Q: The target is a LysM peptidoglycan-binding domain-containing protein.

Target sequence: MKGIDVSRWQGQIDFNAVKKSGVEFVIIQAGYGKSIRQKDPYFEQNYTRAKAAGLKVGAYWFSYAHTPDEAVLEARTCAEVIKGKQFDFPIYFDLENDRSSNYYPFITGKSNCSSMVKAFCTELEKLGYFVGLYISRSPLQNYITKDVATRFALWIAEYGSMLNYTGQYGIWQKSNSGRVVGVIGDVDIDEAVVDYSEIIKSGGFNGYPKTDKPKEENPKDEKPVPQPAPEQPEQPKYIDYKIKKGDTLTAIAKAHGTTIAELKKLNNIKNVNLIYAGDVIKIPVRG

Starting minibinder: KKLPPEVAKRMAEYAKVPAGSALYYAVKRAKEKGYTKEEIIEGVKEALKSNDPLALERLKSVL

Backbone model:
């Protein structure tokens, strides 16, 4: 199963072209570190467009932790950034060097690196996420204990014709210089040896609803490629109101016991002073 | 006692991937309901319908 992984560094991406080229999944950077301000500026756009293109979607969080306690803070920040979304692939802790930030986590030693991975991953698991580790093959073998390396999903980087790793893994990142239709410039190329999406959905992980029974699917029951399950929206209570000549949102809001802000939000109105007679708007009903 | 067939089938499916989260919490939940390690292994072996040593290895790693 072919995939890519992306962040702000790829800029604007044509995910429909990416899907048509034979790519089946994308792992999207959600952010880095322990501050909500460090959300990847392309995360929301990349998520929405990849899902709309029918790609299977995962996420990753770039770590700058030096201790397990900092990794817990990163996990909580990551959870806040990804909240309310549905991911078909794992949420990955990205543990690697960053020379530009003078970040070299492996100098902290095997025990500390393993504890950071466990801390991040178990914190997200408590919140209902299916989690994993992104790491290069050599650091995996030298700085991660076997119990941690086998506990979580593995996404392993080693660029070339083969992955020199004899343990079990899910994804091999095989290139950082791929060319994919729909992406300008270099992109990371991934190969998944398993499809996580059905297990994640049926298990109620990663924002999918939990169920004790098989959930009834869409009217299209044929699924050669798993599709993301829609979020189950709360049923809003509202009435349809046809705008009359001379109406204002102020007057409509007053007459119906609601606010201009509620009407704007419910109807996706950009300019509250530009409403047109004959148009139909939704008005919330008080229960 | 015997692991319910639908639970055993779900664990068998989870054990087909090299990942801990789904299988780990399925096993944890079964232990909380009082199933033994041996009952869990037997139920999942039956649900696998075949000898799958990787799936059994993954199951044993979270027991």
């Amino acid at each position: 199963m072919k995939g890519i992984d992306v962040s702000r560094w790829q800029g604007q991406i044509d995910f429909n072209a990416v899907k048509k080229s034979g790519v089946e999944f994308v792992i999207i950077q959600a952010g880095y570190g322990k501050s909500i301000r460090q959300k990847d500026p392309y995360f929301e756009q990349n998520y929405t467009r990849a899902k709309a293109a029918g790609l299977k979607v995962g996420a990753y969080w770039f770590s700058y932790a030096h201790t397990p306690d900092e990794a817990v803070l990163e996990a909580r920040t990551c959870a806040e950034v990804i909240k309310g979304k549905q991911f078909d692939f794992p949420i990955y802790f990205d543990l690697e060097n960053d020379r530009s930030s003078n970040y070299y986590p492996f100098i902290t030693g095997k025990s500390n690196c393993s504890s950071m991975v466990k801390a991040f991953c178990t914190e997200l698991e408590k919140l209902g996420y299916f989690v994993g580790l992104y790491i290069s093959r050599s650091p995996l073998q030298n700085y991660i204990t076997k119990d941690v390396a086998t506990r979580f999903a593995l996404w392993i980087a080693e660029y070339g014709s083969m992955l020199n790793y004899t343990g079990q893994y899910g994804i091999w990142q095989k290139s950082n210089s791929g060319r994919v239709v729909g992406v300008i410039g270099d992109v990371d190329i991934d190969e998944a040896v398993v499809d996580y999406s059905e297990i994640i959905k049926s298990g109620g992980f990663n924002g999918y609803p939990k169920t004790d029974k098989p959930k009834e699917e869409n009217p299209k029951d044929e699924k050669p490629v798993p599709q993301p399950a829609p979020e189950q929206p709360e049923q809003p209570k509202y009435i349809d109101y046809k705008i009359k000549k001379g109406d204002t949102l102020t007057a409509i809001a007053k007459a119906h016991g609601t606010t201009i802000a509620e009407l704007k939000k419910l109807n996706n109105i950009k300019n509250v002073n530009l409403i047109y007679a004959g148009d139909v708007i939704k008005i919330p009903v008080r229960g | 006692k015997k692991l319910p067939p639908e639970v055993a089938k779900r664990m068998a499916e989870y054990a087909k991937v090299p990942a801990g989260s789904a299988l780990y919490y399925a096993v944890k939940r079964a232990k909380e309901k009082g199933y033994t390690k041996e009952e869990i292994i037997e139920g999942v072996k039956e649900a696998l319908k075949s000898n799958d040593p990787l799936a059994l290895e993954r199951l044993k790693s979270v027991l």

All structures and binding effects here are predicted by computation, not measured.

The first round makes the binder swaps Y14F+P18F+Y24A. Beforehand, Y14 touches target I199 and G203, loop residue P18 meets target Q168, Y169 and V194, and Y24 rests on target R151. Does this raise binding?

A: It doesn't; predicted binding is flat, so the start remains the parent sequence. The binder shifts, with F18 reaching target T150 and F152 through L154, while F14 keeps only target I199 and A24 grazes target R151. Gains and losses may cancel.

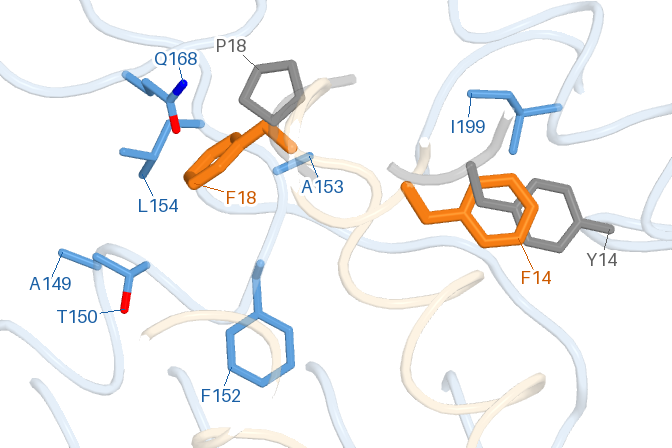
Binder swaps P18F and Y14F near target F152, Q168 and I199, with old side chains gray, new ones orange and target residues blue. Here and below, any dashes link polar atoms that lie close in one sampled model; only those that persist from model to model count as bonds in the text.

Q: Does P18Q alone, replacing the proline against target Q168, Y169 and V194, favour or disfavour binding?

A: It favours binding in the prediction and becomes the parent sequence. In a shifted pose, Q18 hydrogen-bonds to the backbone of target A149 and F152, while the binder backbone at K16 and G20 bonds to target Q168 and R151, respectively. These bonds probably anchor the loop.

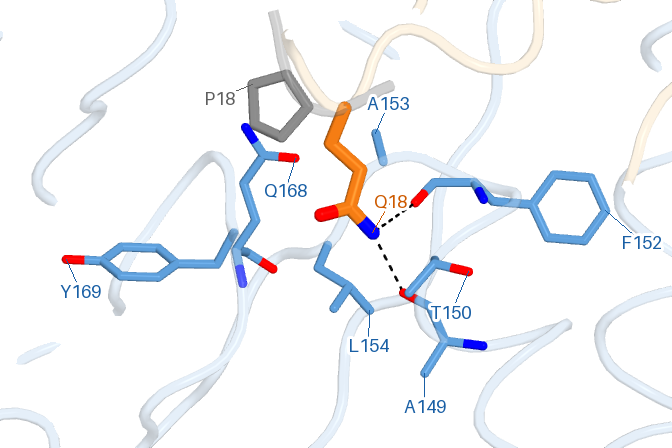
Binder swap P18Q with target A149, F152 and Q168.

Q: Binder Y25, in helix 2, lies against target F205 and K210. Does Y25N gain or lose affinity?

A: It loses a great deal of predicted affinity. No reliable pose emerges, so its contacts are unknown. A small polar amide is probably a poor partner for the ring of target F205.

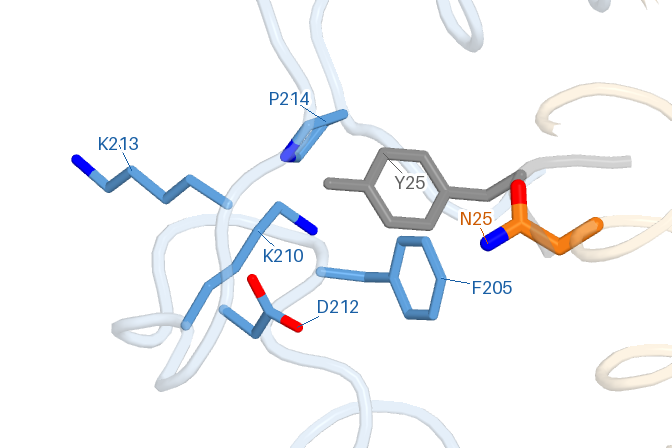
Binder swap Y25N, laid onto the earlier pose, near target F205 and K210.

Q: Binder Q18 bonds to target A149 and F152, A19 touches target F130, and R58 in helix 4 bonds to target T150 and Q168. Would you expect Q18I+A19Y+R58Q to loosen the hold?

A: Yes, the modelled hold loosens sharply. Q58 keeps the arginine's hydrogen bonds, but I18 loses the glutamine's, and Y19 presses against target F130, V194, Y196 and I199. Lost bonds or crowding could be responsible.

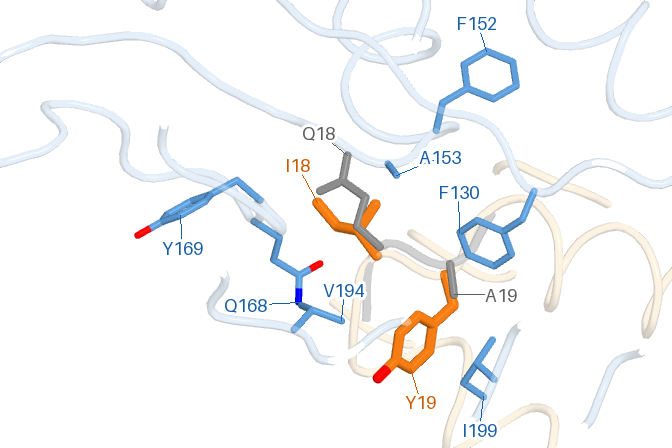
Binder swaps Q18I and A19Y with target F130, Q168 and I199.

Q: Binder Q18 still has those bonds, Y24 now touches target E125, and R29 in helix 2 pairs with target D212. Does Q18G+Y24A+R29E raise binding?

A: It does, by prediction, and all three swaps enter the parent sequence. G18 and A24 make little contact, but binder V17 gains backbone hydrogen bonds to target Q168 and Y196, and E29 forms a salt bridge with target K210. Glycine may let the loop settle, though no swap can be credited alone.

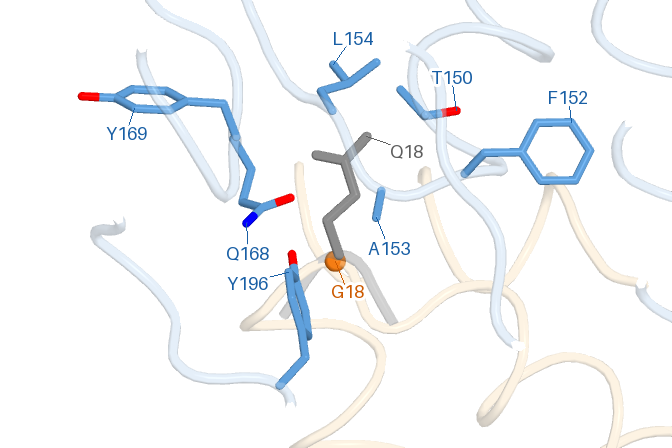
Binder swap Q18G with target F152, Q168 and Y196.

Q: Binder S61 and V62, in helix 4, both touch target R151. Is S61N+V62F favourable or unfavourable?

A: Neither, in the model, so the parent sequence stays. N61 meets target D147 and hydrogen-bonds to target T150, while F62 stays on target R151. Binder R58 loses its bond to target Q168, perhaps offsetting the gain.

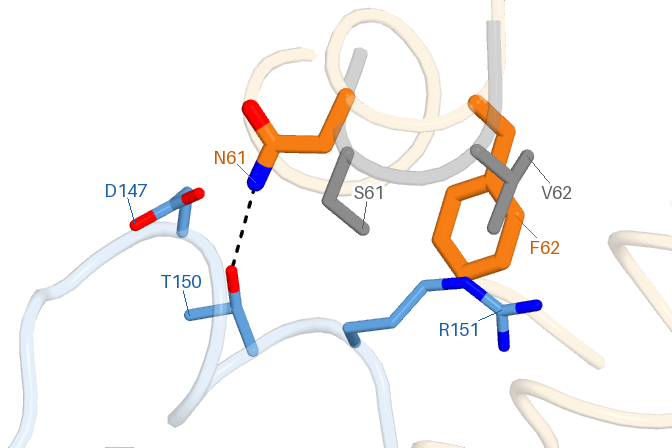
Binder swaps S61N and V62F with target D147, T150 and R151.

Q: Binder V17, ending helix 1, holds target Q168, V194 and Y196; A19 nestles against target F130, Y196 and I199; V62 touches target R151. Does V17E+A19Y+V62W gain or lose affinity?

A: Predicted affinity falls steeply. E17 only brushes target Q168, Y19 adds target V194, and W62 remains on target R151. Losing the valine's anchoring or crowding the loop could explain it.

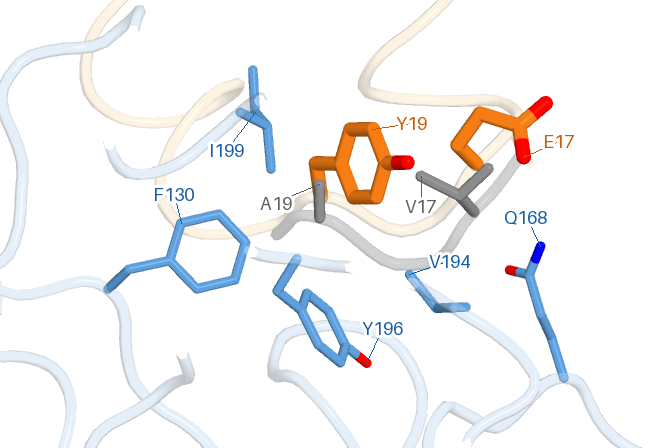
Binder swaps A19Y and V17E with target F130, V194 and Y196.

Q: Binder G18 skims target F152, A153, Q168 and Y196, and V62 touches target R151. Would G18A+V62L loosen the hold?

A: Yes, it is predicted to loosen. A18 rests on target Q168, which loses its bond to binder V17, while L62 keeps target R151. The added methyl may disturb the loop, though the leucine could contribute.

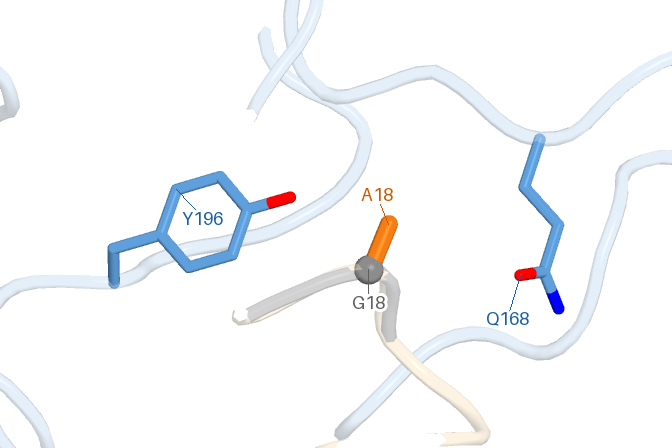
Binder swap G18A near target Q168 and Y196, with the old binder laid onto the new pose.

Q: G18T+S61Y replaces that same lightly touching glycine and the serine on target R151. Does it raise binding?

A: It doesn't; it lowers computed binding. T18 hydrogen-bonds to target Y196, and Y61 lies on target D147 and T150. However, binder V17 loses its backbone bonds to target Q168 and Y196, which may be a poor trade.

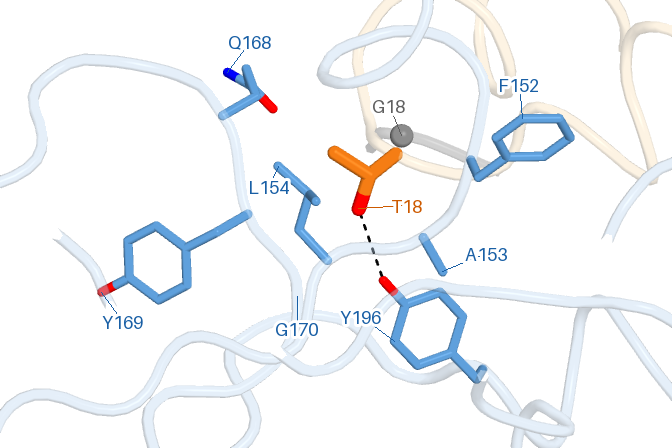
Binder swap G18T with target Q168, Y169 and Y196.

Q: Binder K16 hardly reaches target Q168, while V17 bonds to target Q168 and Y196 and touches target V194. Does K16E+V17F favour or disfavour binding?

A: It strongly disfavours predicted binding. Both new residues bond through their backbones to target Q168, but F17 leaves target V194 and Y196 for I199. The ring may be too large for the valine's place, although the charge reversal comes with it.

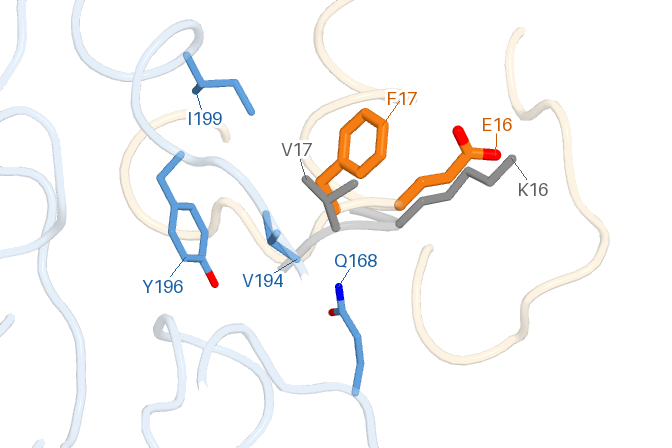
Binder swaps V17F and K16E with target Q168, V194 and I199.

Q: V17L+S61E changes that valine on target V194 and the serine on target R151. Is affinity gained or lost?

A: Neither; expected affinity is about unchanged, and the parent sequence stays. L17 preserves the valine's contacts, suggesting another aliphatic residue fits. E61 sits against the like-charged target D147 without an evident net cost.

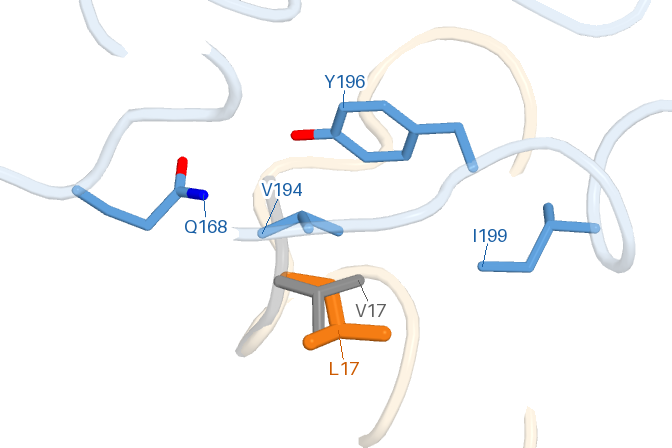
Binder swap V17L with target Q168, V194 and Y196.

Q: Binder G18 makes only glancing contacts, while A19 touches target F130, Y196 and I199. Would you expect G18P+A19G to loosen the hold?

A: No, the modelled hold is much the same, and neither swap is kept. G19 makes little contact, but P18 meets target Q168, Y169 and V194 and bonds through its backbone to target Y196. The loop seems to find a comparable arrangement.

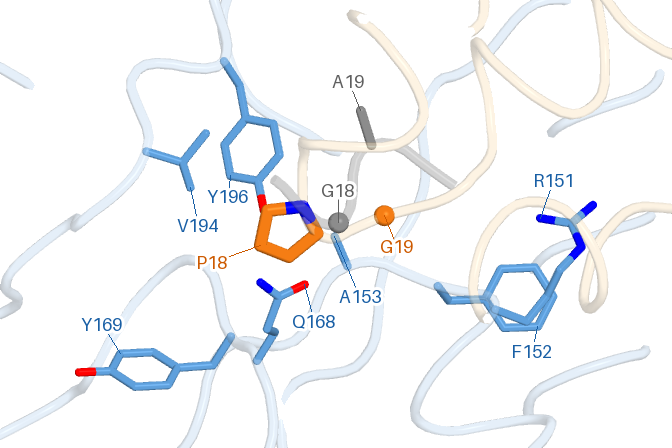
Binder swaps G18P and A19G with target Q168, V194 and Y196.

Q: In helix 4, binder L54 has no consistent target contact, and S61 touches target R151. Does L54E+S61T raise binding?

A: It does in the prediction, giving a new parent sequence. E54 reaches target G167 and hydrogen-bonds to the backbone of target Q168, while T61 spans target D147 and R151. Either could secure this helix, despite binder R58 losing its bond to target Q168.

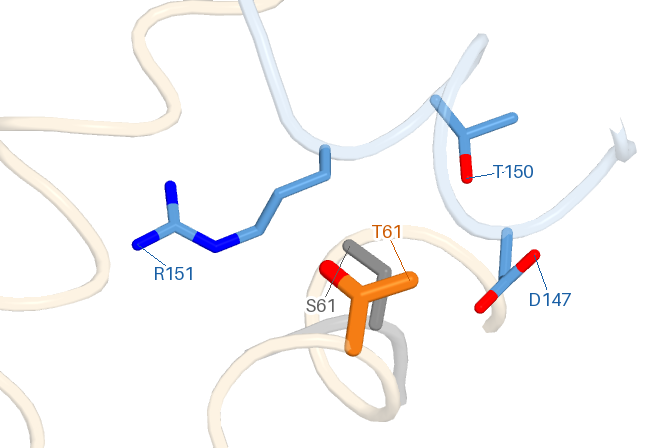
Binder swap S61T with target D147, T150 and R151.

Q: Binder G20, opening helix 2, bonds through its backbone to target R151, and E54 engages target G167 and Q168. Does G20W+E54N help or hinder binding?

A: It greatly hinders predicted binding. W20 contacts target T150, R151 and F152, but N54 has no lasting contact, and binder V17 loses its bond to target Y196. The bulky indole may displace the loop, and losing the glutamate may add to the cost.

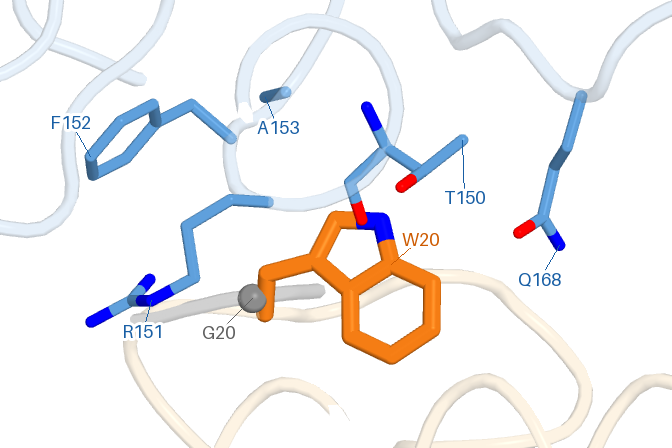
Binder swap G20W with target T150, R151 and F152.

Q: Binder V62 leans on target R151. Does V62D gain or lose affinity?

A: It loses affinity in the model, even though D62 forms a salt bridge with target R151. Binder E54 loses its packing against target G167 and Q168, and T61 leaves target D147, suggesting the charge pair comes at the expense of the helix's fit.

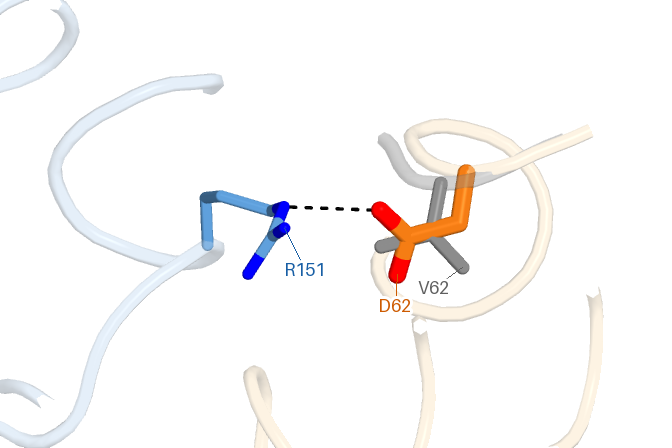
Binder swap V62D with target R151.

Q: With binder A19 against target F130, Y196 and I199, and V62 on target R151, would A19Y+V62Q loosen the hold?

A: Yes, the predicted hold is far looser. Y19 adds target V194 and Q62 hydrogen-bonds to target R151, but binder V17 loses its bond to target Y196 and binder A22 leaves target F130. Every variant containing A19Y fares much worse, which suggests crowding, though that swap never appears alone.

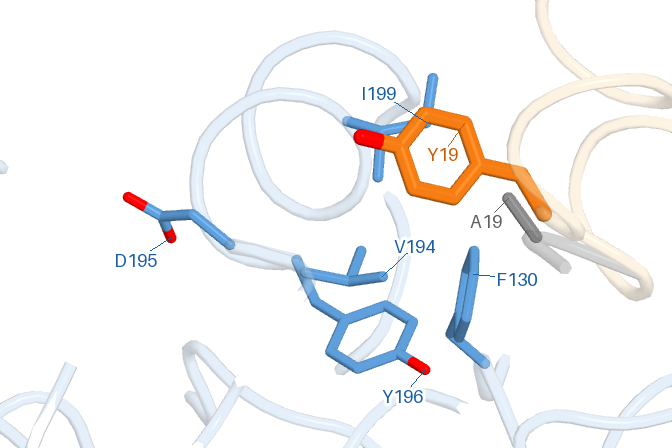
Binder swap A19Y with target F130, Y196 and I199.

Q: Binder E13, in helix 1, has no regular target partner, and Y25 touches target F205. Does E13K+Y25L raise binding?

A: It doesn't; computed binding is flat, and the parent sequence stands. K13 reaches target I199, and L25 keeps target F205. Given the result with asparagine, hydrophobic bulk probably matters more here than an aromatic ring.

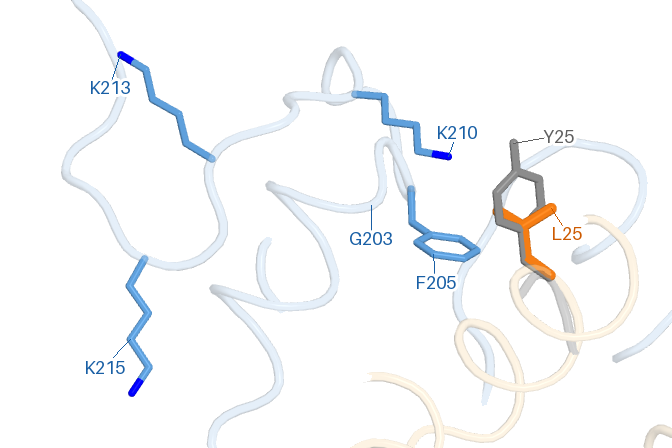
Binder swap Y25L with target F205 and K210.

Q: Which design is best overall?

A: The one from round 13, carrying P18G+Y24A+R29E+L54E+S61T relative to the start. It is predicted to bind far better, with a confidently modelled interface.

Final sequence: KKLPPEVAKRMAEYAKVGAGSALAYAVKEAKEKGYTKEEIIEGVKEALKSNDPEALERLKTVL

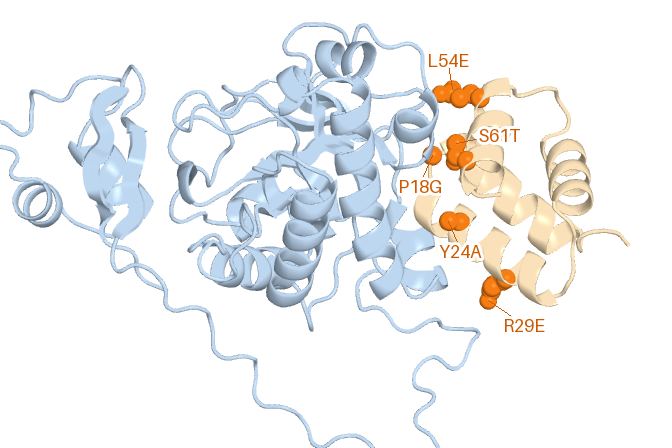
The final complex, with the target pale blue, the binder pale orange and side chains that differ from the start as orange spheres.

Q: What does this target want from a binder?

A: The predictions favour a compact turn whose backbone can reach the target. That means valine or leucine at binder position 17, against target V194 and bonded to target Q168 and Y196. Glycine follows at 18, then alanine at 19 against target F130, Y196 and I199, and glycine at 20 bonded to target R151. Proline at 18 with glycine at 19 does about as well.

In helix 2, the favoured design keeps S21 bonded to target E125 and V131, and A22 on target F130 and F205, though neither binder position is varied. Binder position 25 appears to need a sizeable hydrophobic group for target F205, and E29 pairs with target K210. In helix 4, polar E54, R58 and T61 engage target Q168, T150 and D147, respectively, while V62 rests on target R151.

The predictions disfavour asparagine at binder position 25 and aspartate at 62. From combined swaps only, they also argue against glutamate or phenylalanine at 17, alanine or threonine replacing glycine at 18, and large aromatics at 19 or 20. A new contact seems to offer little when it costs neighbouring residues their own.